Antibody Fv mutants against a Marinimicrobia SUI1 domain-containing protein

The target is the SUI1 domain-containing protein from Marinimicrobia bacterium: MEEIPNREQNLRIHLDRKVGGKVLTVIRGYRGTSERLKELGKYLRSSCSTGGSVKNNEILIQGNFREKVRDLLQTKGYQAKLSGG

The starting Fv, numbered sequentially along its heavy (H:) and light (L:) chains: VH: EVQLQESGPSLVKPSQTLSLTCSVTGDSIAYGNWSWIRKFPGNKLEYMGYISYDGGAKYHPSLKSRISITRDTSKNQYYLQLNSVTTEDTATYYCARLPSSYWGQGTSVTVSS VL: DIVLTQSPATLSVTPGDSVSLSCRASQSVEHHLHWYQQKSHESPRLLIKYARLLASGIPSRFSGSGSGTDFTLSINSVETEDFGMYFCQQDYNSPSTFGGGTKLEIK

Predicted structure:
């Protein structure tokens, strides 16, 4: 099964600090099609007014938007938790 | 925890430029979007604009001709400049990260001769 | 600009009453509608984010509902500390806008 209902996804939201002082918000754990993941990535980038990409079944959002991303995902019906700390 | 604090003059004369500073602690302003909001007498709130994580700013269209929002990431501060003020700009000014409860305490600015 | 119309302008209640505050958007904001409380001499406090998500530290007597254009903030059994101003805010379309507010006051 390539797609599951949003409520059955268990997404994890990480903050990655990169060389050069850049920070990424990374969404992991998606189960489904690459097309649907890219659509979700576009929604999150647009809602955060920032750039990003989808790579290796992960959504990458430029900046520290962990809390905002969690809220946006929950509004779409996903189970989403902040990881790390 | 993120904390914001506004600073600047409490009185500005008409036609002058209002300049305010927001000092941020607990997070880097380079990593998010940071807003200015004002509250007029009569409890009306206006979203003025924000500065984004990459230093670009977006403004309310009604203010675009006279507003500037800038930042200094080395000081972890961002700034409001509002040119050509009138008495209608009298308000309490807040810096904030929205949507959240991370708002400064607000600074009251009166525009008066 | 998306206009948010809050009603009523003033709501007078006795502690213990349950109340609903309305926010109507001039066009759809989907779920991008947030509710704030502001008491005298304080900064706004986030109550509800994204129409229905309770903000951290907010009592469960507060709840939000709605989507699209019609939104409701409900307070089940109003307590004395709940009196003050309530504002809705949308950040779906630029520019972000606030409603005109509802004053919740003691009867």
């Amino acid at each position: 099964m390539e797609e599951i209902p949003n409520r059955e996804q268990n997404l994890r939201i990480h903050l990655d600090r990169k060389v050069g002082g850049k920070v990424l918000t990374v969404i992991r754990g998606y189960r489904g099609t690459s097309e649907r993941l890219k659509e979700l990535g576009k929604y999150l980038r647009s809602s955060c007014s920032t750039g990003g990409s989808v790579k290796n079944n992960e959504i990458l959002i430029q900046g520290n938007f962990r809390e905002k991303v969690r809220d946006l995902l929950q509004t779409k019906g996903y189970q989403a938790k902040l990881s790390g700390g | 925890e993120v904390q914001l604090q506004e600073s600047g003059p409490s009185l500005v004369k008409p036609s002058q430029t209002l300049s305010l500073t927001c000092s941020v602690t607990g997070d880097s302003i380079a990593y998010g979007n940071w807003s200015w909001i004002r509250k007029f007498p009569g409890n009306k709130l206006e979203y003025m604009g924000y500065i984004s994580y990459d230093g670009g700013a977006k403004y309310h269209p009604s203010l675009k001709s006279r507003i500037s929002i800038t930042r200094d990431t080395s000081k972890n501060q961002y700034y409001l400049q509002l040119n050509s003020v009138t008495t209608e700009d009298t308000a309490t000014y807040y810096c904030a990260r929205l949507p959240s409860s991370y708002w400064g305490q607000g600074t009251s600015v009166t525009v008066s001769s | 600009d998306i206009v948010l119309t809050q009603s009523p302008a003033t709501l007078s209640v006795t502690p213990g009453d349950s109340v609903s505050l309305s926010c109507r958007a001039s066009q759809s904001v989907e779920h991008h509608l947030h509710w704030y409380q502001q008491k005298s001499h304080e900064s706004p406090r986030l109550l509800i984010k994204y129409a229905r998500l309770l903000a951290s530290g907010i009592p469960s007597r507060f709840s939000g509902s709605g989507s699209g254009t019609d939104f409701t903030l409900s307070i089940n059994s109003v307590e004395t500390e709940d009196f003050g101003m309530y504002f809705c805010q949308q950040d779906y379309n630029s520019p972000s806008t606030f409603g005109g507010g509802t004053k919740l006051e003691i009867k």

All structures and binding outcomes here are computed from modelled interfaces rather than measured.

1. Would H:D27G/L:L53F be a gain or a loss for binding? Result: A large predicted loss. In the starting design, which serves as the template, H:Asp27 only grazes target Asn64, and L:Leu53 rests against target Asp71. The mutant cannot be placed reliably on the target, so contacts cannot show which replacement does the harm.

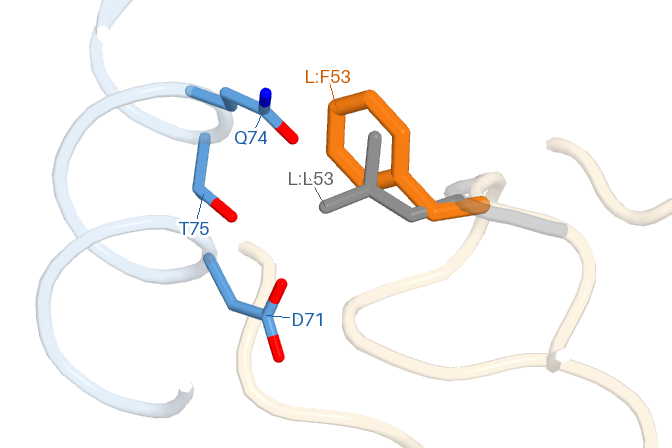
L:L53F beside target Asp71, Gln74 and Thr75, with the old side chain gray, the new one orange and target residues blue. Throughout, dashed lines are the polar contacts of just the one model drawn; some don't hold up in repeat predictions, and the text doesn't count them.

2. I need a binder at least as good as the template. Does H:D27E/H:G32L/L:K49R clear that bar? Result: No, it is predicted to fall far short. H:Asp27 and H:Gly32 hardly reach the target, whereas the framework residue L:Lys49 forms a salt bridge with target Asp71, close to the like charge of target Arg70. Arginine keeps the positive charge, but no dependable complex emerges, leaving the cause open.

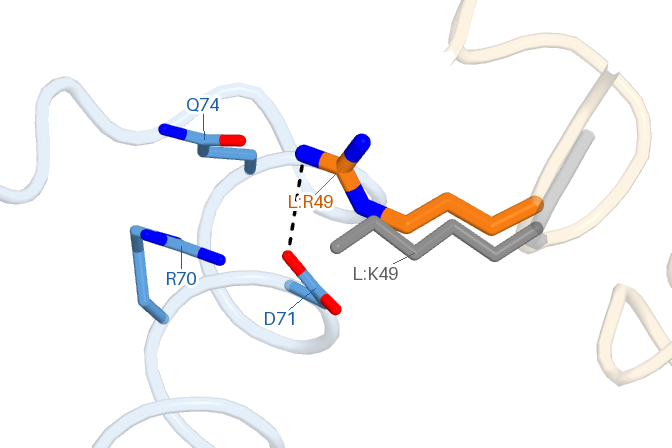
L:K49R with target Arg70, Asp71 and Gln74.

3. Would L:H31Y strengthen the binder's grip? Result: No, predicted binding stays roughly where it was. Histidine and tyrosine at this CDR-L1 position both lean on target Thr75, and the larger ring finds no additional partner. The template keeps histidine.

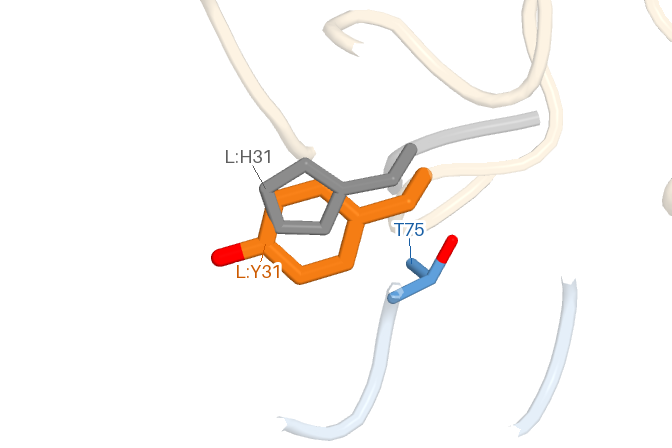
L:H31Y next to target Thr75.

4. What's the verdict on H:G32N? Result: Favourable, with a large improvement in predicted binding. Glycine in CDR-H1 only brushes target Phe65, while asparagine lies against that ring and hydrogen-bonds to the backbone of target Asn64. Filling this spot with a small amide apparently outweighs the hydrogen bonds lost elsewhere, from H:Tyr53 to target Thr50 and from H:Arg97 to the target Asn64 backbone. This mutant becomes the template.

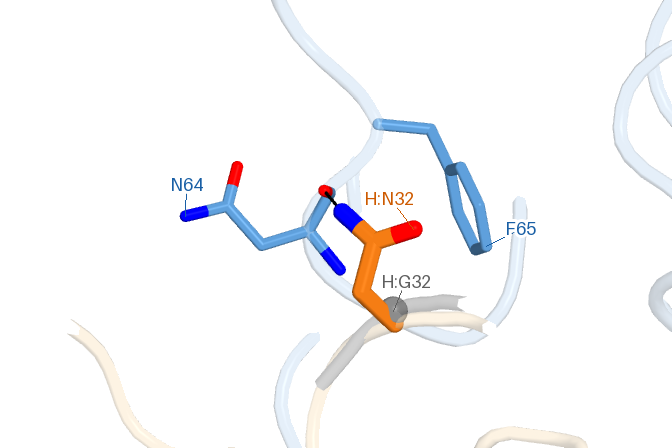
H:G32N with target Asn64 and Phe65.

5. Should H:Y31S/L:H31E/L:L53N go into the affinity-maturation round? Result: No; it is expected to undermine binding. H:Ser31 keeps the main-chain hydrogen bond with target Asn64 but loses tyrosine's contact with target Val23. L:Asn53 leaves target Asp71 and only skims target Thr75, which L:Glu31 still contacts. The lost packing may cost more than a new salt bridge from L:Glu30 to target Lys76 returns.

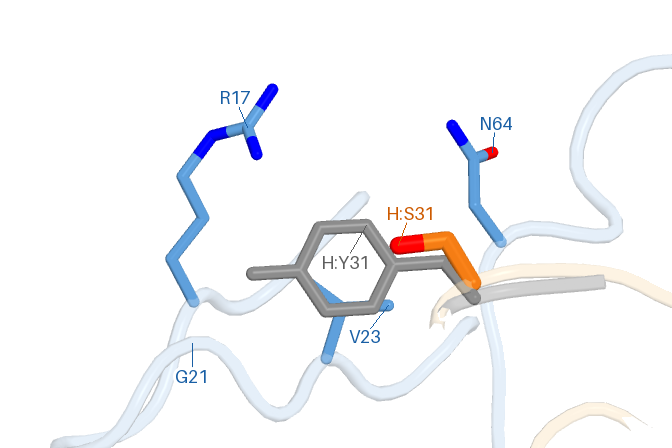
H:Y31S among target Arg17, Gly21, Val23 and Asn64.

6. What's the binding outcome of H:N33E? Result: A large predicted reduction. H:Asn33 in CDR-H1 hydrogen-bonds to the backbone of target Cys48 and touches target Phe65. Glutamate keeps only the ring contact, and neighbouring H:Asn32 loses its own contact with that ring. The site probably wants a hydrogen-bond donor, which a carboxylate cannot supply.

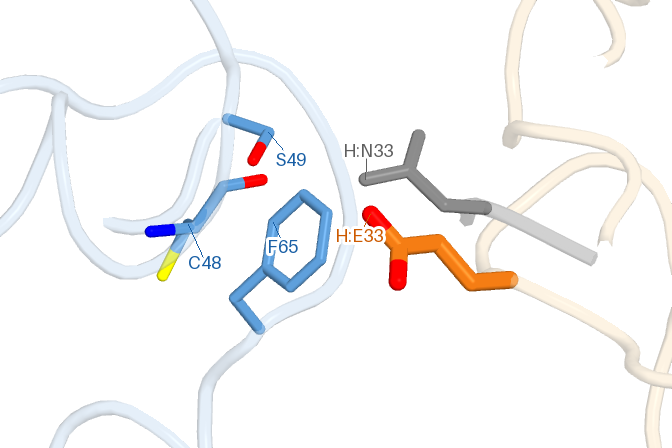
H:N33E with target Cys48, Ser49 and Phe65.

7. Would H:N33H be a gain or a loss? Result: Neither one, by prediction. Histidine can donate a hydrogen bond, and it preserves the contacts with the target Cys48 backbone and Phe65. It also meets target Ser49 and bonds to its backbone, while H:Tyr53 regains its bond to target Thr50. These additions bring no clear advantage, and the template keeps asparagine.

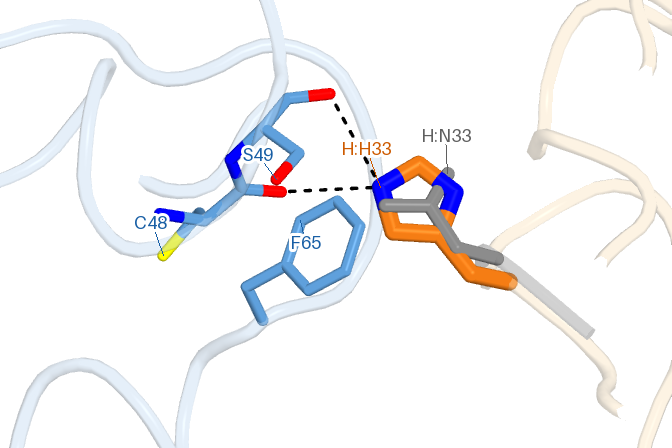
H:N33H with target Cys48, Ser49 and Phe65.

8. Is H:Y31W/L:S94K at least as good as the template? Result: Yes, and it surpasses it in predicted binding. H:Trp31 retains tyrosine's contact with target Val23 and the main-chain bond with target Asn64. Its broader ring also lies against target Arg17 and Asn64, and it hydrogen-bonds to the target Gly21 backbone. In CDR-L3, L:Lys94 hydrogen-bonds to target Ser49, where serine had no lasting partner. Either could contribute, and both enter the template.

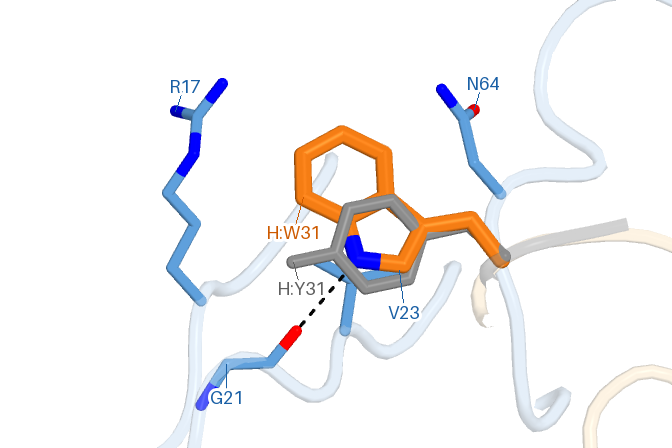
H:Y31W among target Arg17, Gly21, Val23 and Asn64.

9. Would H:N33H/L:H31V/L:R52F tighten the hold on the target? Result: Yes, it strengthens modelled binding. In CDR-L2, L:Arg52 scarcely reaches target Gln74 and Thr75, whereas phenylalanine settles against that threonine. L:Leu53 joins it there, and L:Val31 maintains histidine's contact with the same residue. H:His33 keeps the bonds that asparagine makes in this template to the backbone of target Cys48 and Ser49, and adds packing against the serine. Elsewhere, H:Tyr53 recovers its bond to target Thr50, and H:Tyr50 leaves target Ser49. A more hydrophobic surround for target Thr75 is a plausible cause, though it is not isolated. All three replacements join the template.

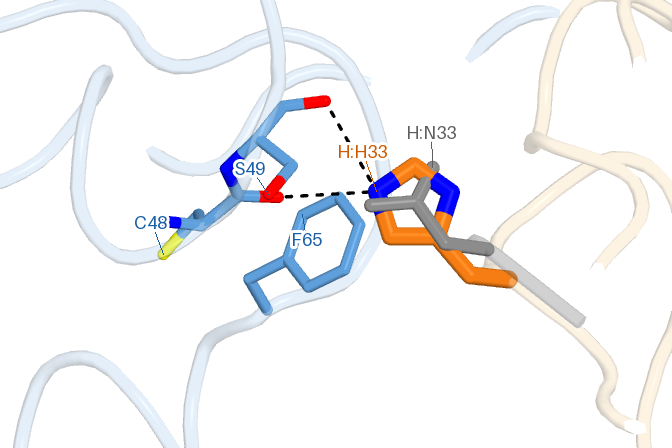
H:N33H beside target Cys48, Ser49 and Phe65.

10. What's the verdict on L:K49Y? Result: Unfavourable, with much weaker predicted binding. Tyrosine still contacts target Asp71 and hydrogen-bonds to it, but lysine's salt bridge is gone. Pairing with that negative charge seems to matter more than relieving any repulsion from target Arg70.

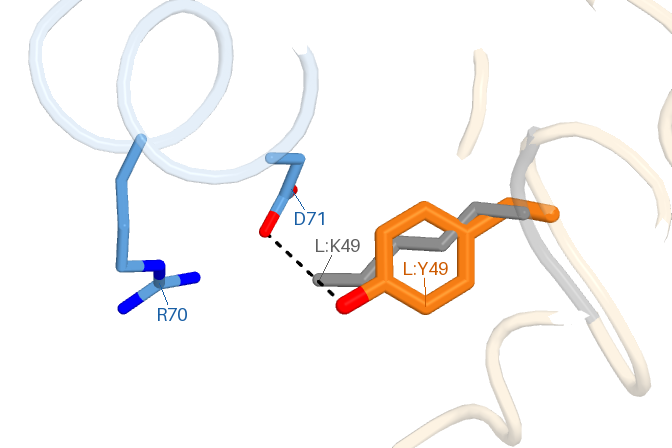
L:K49Y with target Arg70 and Asp71.

11. Should H:N32L/L:K94Q go forward for affinity maturation? Result: No; it is predicted to undermine binding severely. H:Leu32 lies against target Asn64 and Phe65 but cannot make asparagine's hydrogen bond to the backbone. H:Trp31 trades packing at target Asn64 for Lys22 and Gly63, and H:Tyr53 picks up target Phe65. L:Gln94 loses lysine's bond to target Ser49. Extra nonpolar contact appears a poor substitute for the missing polar ones.

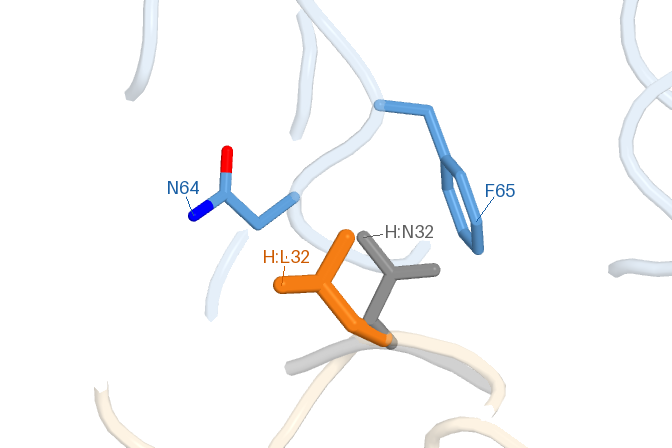
H:N32L with target Asn64 and Phe65.

12. What's the binding outcome of H:W31F/H:L98R/L:Y50G? Result: A steep computed reduction. Phenylalanine lacks the ring NH that H:Trp31 can offer the target Gly21 backbone, and glycine removes the ring with which L:Tyr50 covers target Asp71, Leu72 and Thr75. Arginine adds a positive charge in CDR-H3, where H:Leu98 grazes target Lys68. Any of these could hurt, but the mutant has no trustworthy bound model to tell them apart.

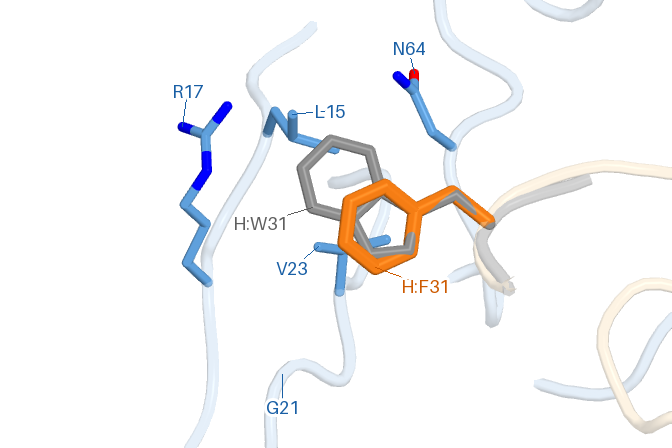
H:W31F among target Leu15, Arg17, Gly21, Val23 and Asn64.

13. Would L:Y50F be a gain or a loss for binding? Result: Neither is predicted. Phenylalanine covers the same helical patch of target Asp71, Leu72 and Thr75. It also reaches target Lys68, which gains a salt bridge with L:Asp91, while L:Leu53 slips off target Thr75. The hydroxyl therefore looks dispensable, though the template keeps tyrosine.

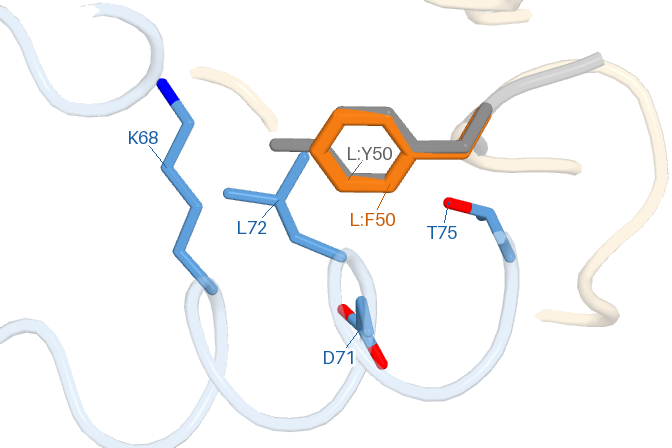
L:Y50F with target Lys68, Asp71, Leu72 and Thr75.

14. Does H:Y53G/H:L98W/L:L53K clear the bar set by the template? Result: No, its predicted binding falls short. Glycine strips CDR-H2 of the packing and hydrogen bonds between H:Tyr53 and target Thr50 and Gln62, and H:Trp31 loses its packing against target Asn64. In return, H:Trp98 reaches target Cys48, Ser49, Phe65 and Lys68, and L:Lys53 adds a salt bridge to target Asp71 and a hydrogen bond to target Gln74. Target Lys68 also bonds with L:Tyr50 and L:Asp91. Losing the tyrosine may outweigh all this, although the new side chains could carry costs of their own.

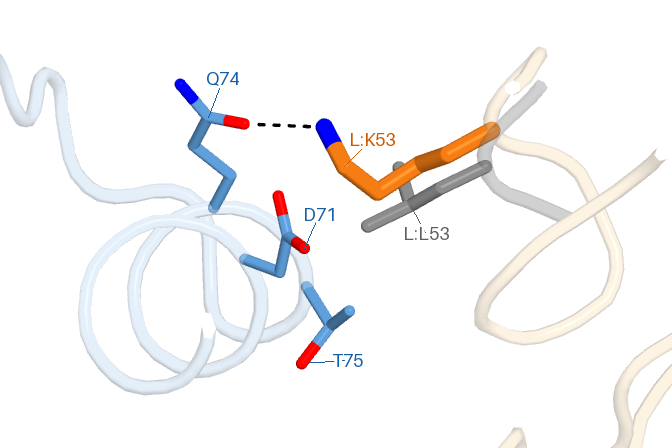
L:L53K with target Asp71, Gln74 and Thr75.

15. Would H:Y53E/L:K49N strengthen the grip? Result: No, it is expected to weaken it greatly. The pair removes both the ring that meets target Thr50 and Gln62 and the charge that pairs with target Asp71. Those losses are a likely explanation, but the mutant's placement is too uncertain to describe new contacts.

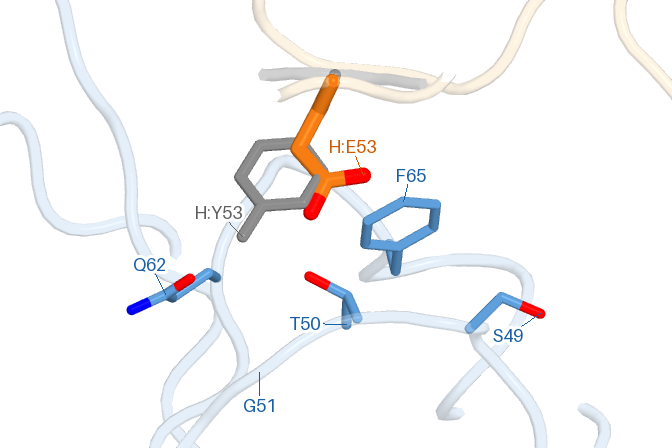
H:Y53E, laid onto the template's pose, near target Ser49, Thr50, Gly51, Gln62 and Phe65.

16. What's the verdict on L:K94S? Result: Neutral, with predicted binding about the same. Restoring serine gives up the hydrogen bond to target Ser49, and L:Leu53 loses touch with target Thr75. Neither contact seems essential, which suggests that H:Trp31 supplies most of the gain in mutant 8. Lysine stays in the template.

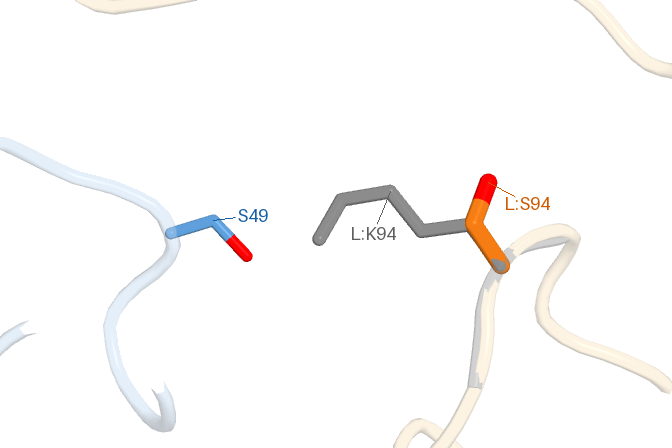
L:K94S next to target Ser49.

17. Should H:W31M/H:N32M/L:K49S go into the affinity-maturation round? Result: No; it lowers predicted binding. H:Met31 touches target Lys22, Val23 and Gly63 and keeps the main-chain bond with target Asn64, but loses the bond to target Gly21. H:Met32 rests on target Asn64 without asparagine's hydrogen bond or its contact with target Phe65. L:Ser49 cannot form the salt bridge with target Asp71. Elsewhere, L:Lys94 releases target Ser49, and H:Tyr53 gains target Phe65. The new packing probably only partly offsets the lost polar contacts.

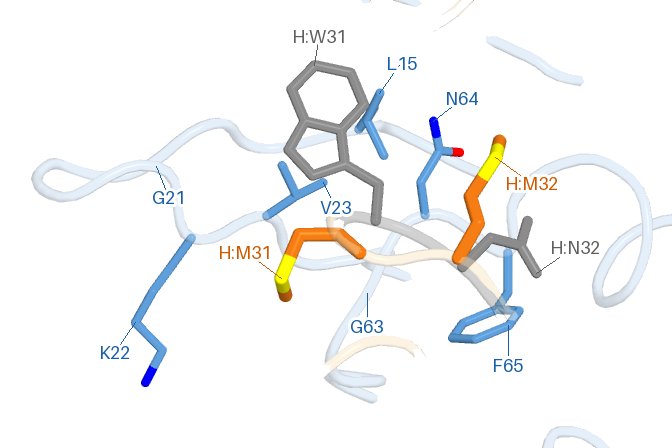
H:W31M/H:N32M among target Leu15, Gly21, Lys22, Val23, Gly63, Asn64 and Phe65.

The best design overall is mutant 9, which carries H:Y31W/H:G32N/H:N33H/L:H31V/L:R52F/L:S94K, has a confidently modelled interface and is predicted to bind far better than the start: VH: EVQLQESGPSLVKPSQTLSLTCSVTGDSIAWNHWSWIRKFPGNKLEYMGYISYDGGAKYHPSLKSRISITRDTSKNQYYLQLNSVTTEDTATYYCARLPSSYWGQGTSVTVSS VL: DIVLTQSPATLSVTPGDSVSLSCRASQSVEVHLHWYQQKSHESPRLLIKYAFLLASGIPSRFSGSGSGTDFTLSINSVETEDFGMYFCQQDYNKPSTFGGGTKLEIK

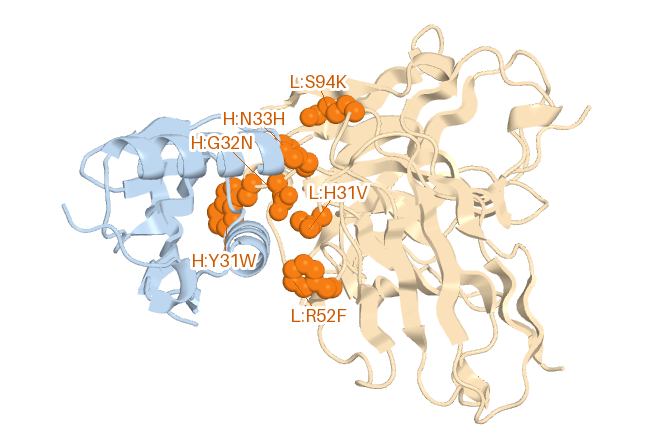
The whole final complex, with the target pale blue, the binder pale orange and the side chains that differ from the start as orange spheres.

What does this target want from a binder? The predictions favour a CDR-H1 that hydrogen-bonds to the backbone of the target while covering its Val23 and Phe65. That means tryptophan at H:31, asparagine at H:32, which gives the clearest single gain, and a donor such as histidine or asparagine at H:33. They also favour keeping H:Tyr53 against target Thr50 and Gln62, though it is only replaced in combinations.

Along the target helix, the predictions favour L:Lys49 paired with target Asp71, tyrosine or phenylalanine at L:50, and probably hydrophobic side chains around target Thr75. L:His32 bonds to target Tyr43 but is untested, and L:31 and L:94 appear tolerant. The predictions argue against glutamate at H:33 and against removing the charge at L:49. Less directly, they disfavour nonpolar residues at H:32 and glycine in place of the interface tyrosines. Added contacts alone do not ensure better predicted binding.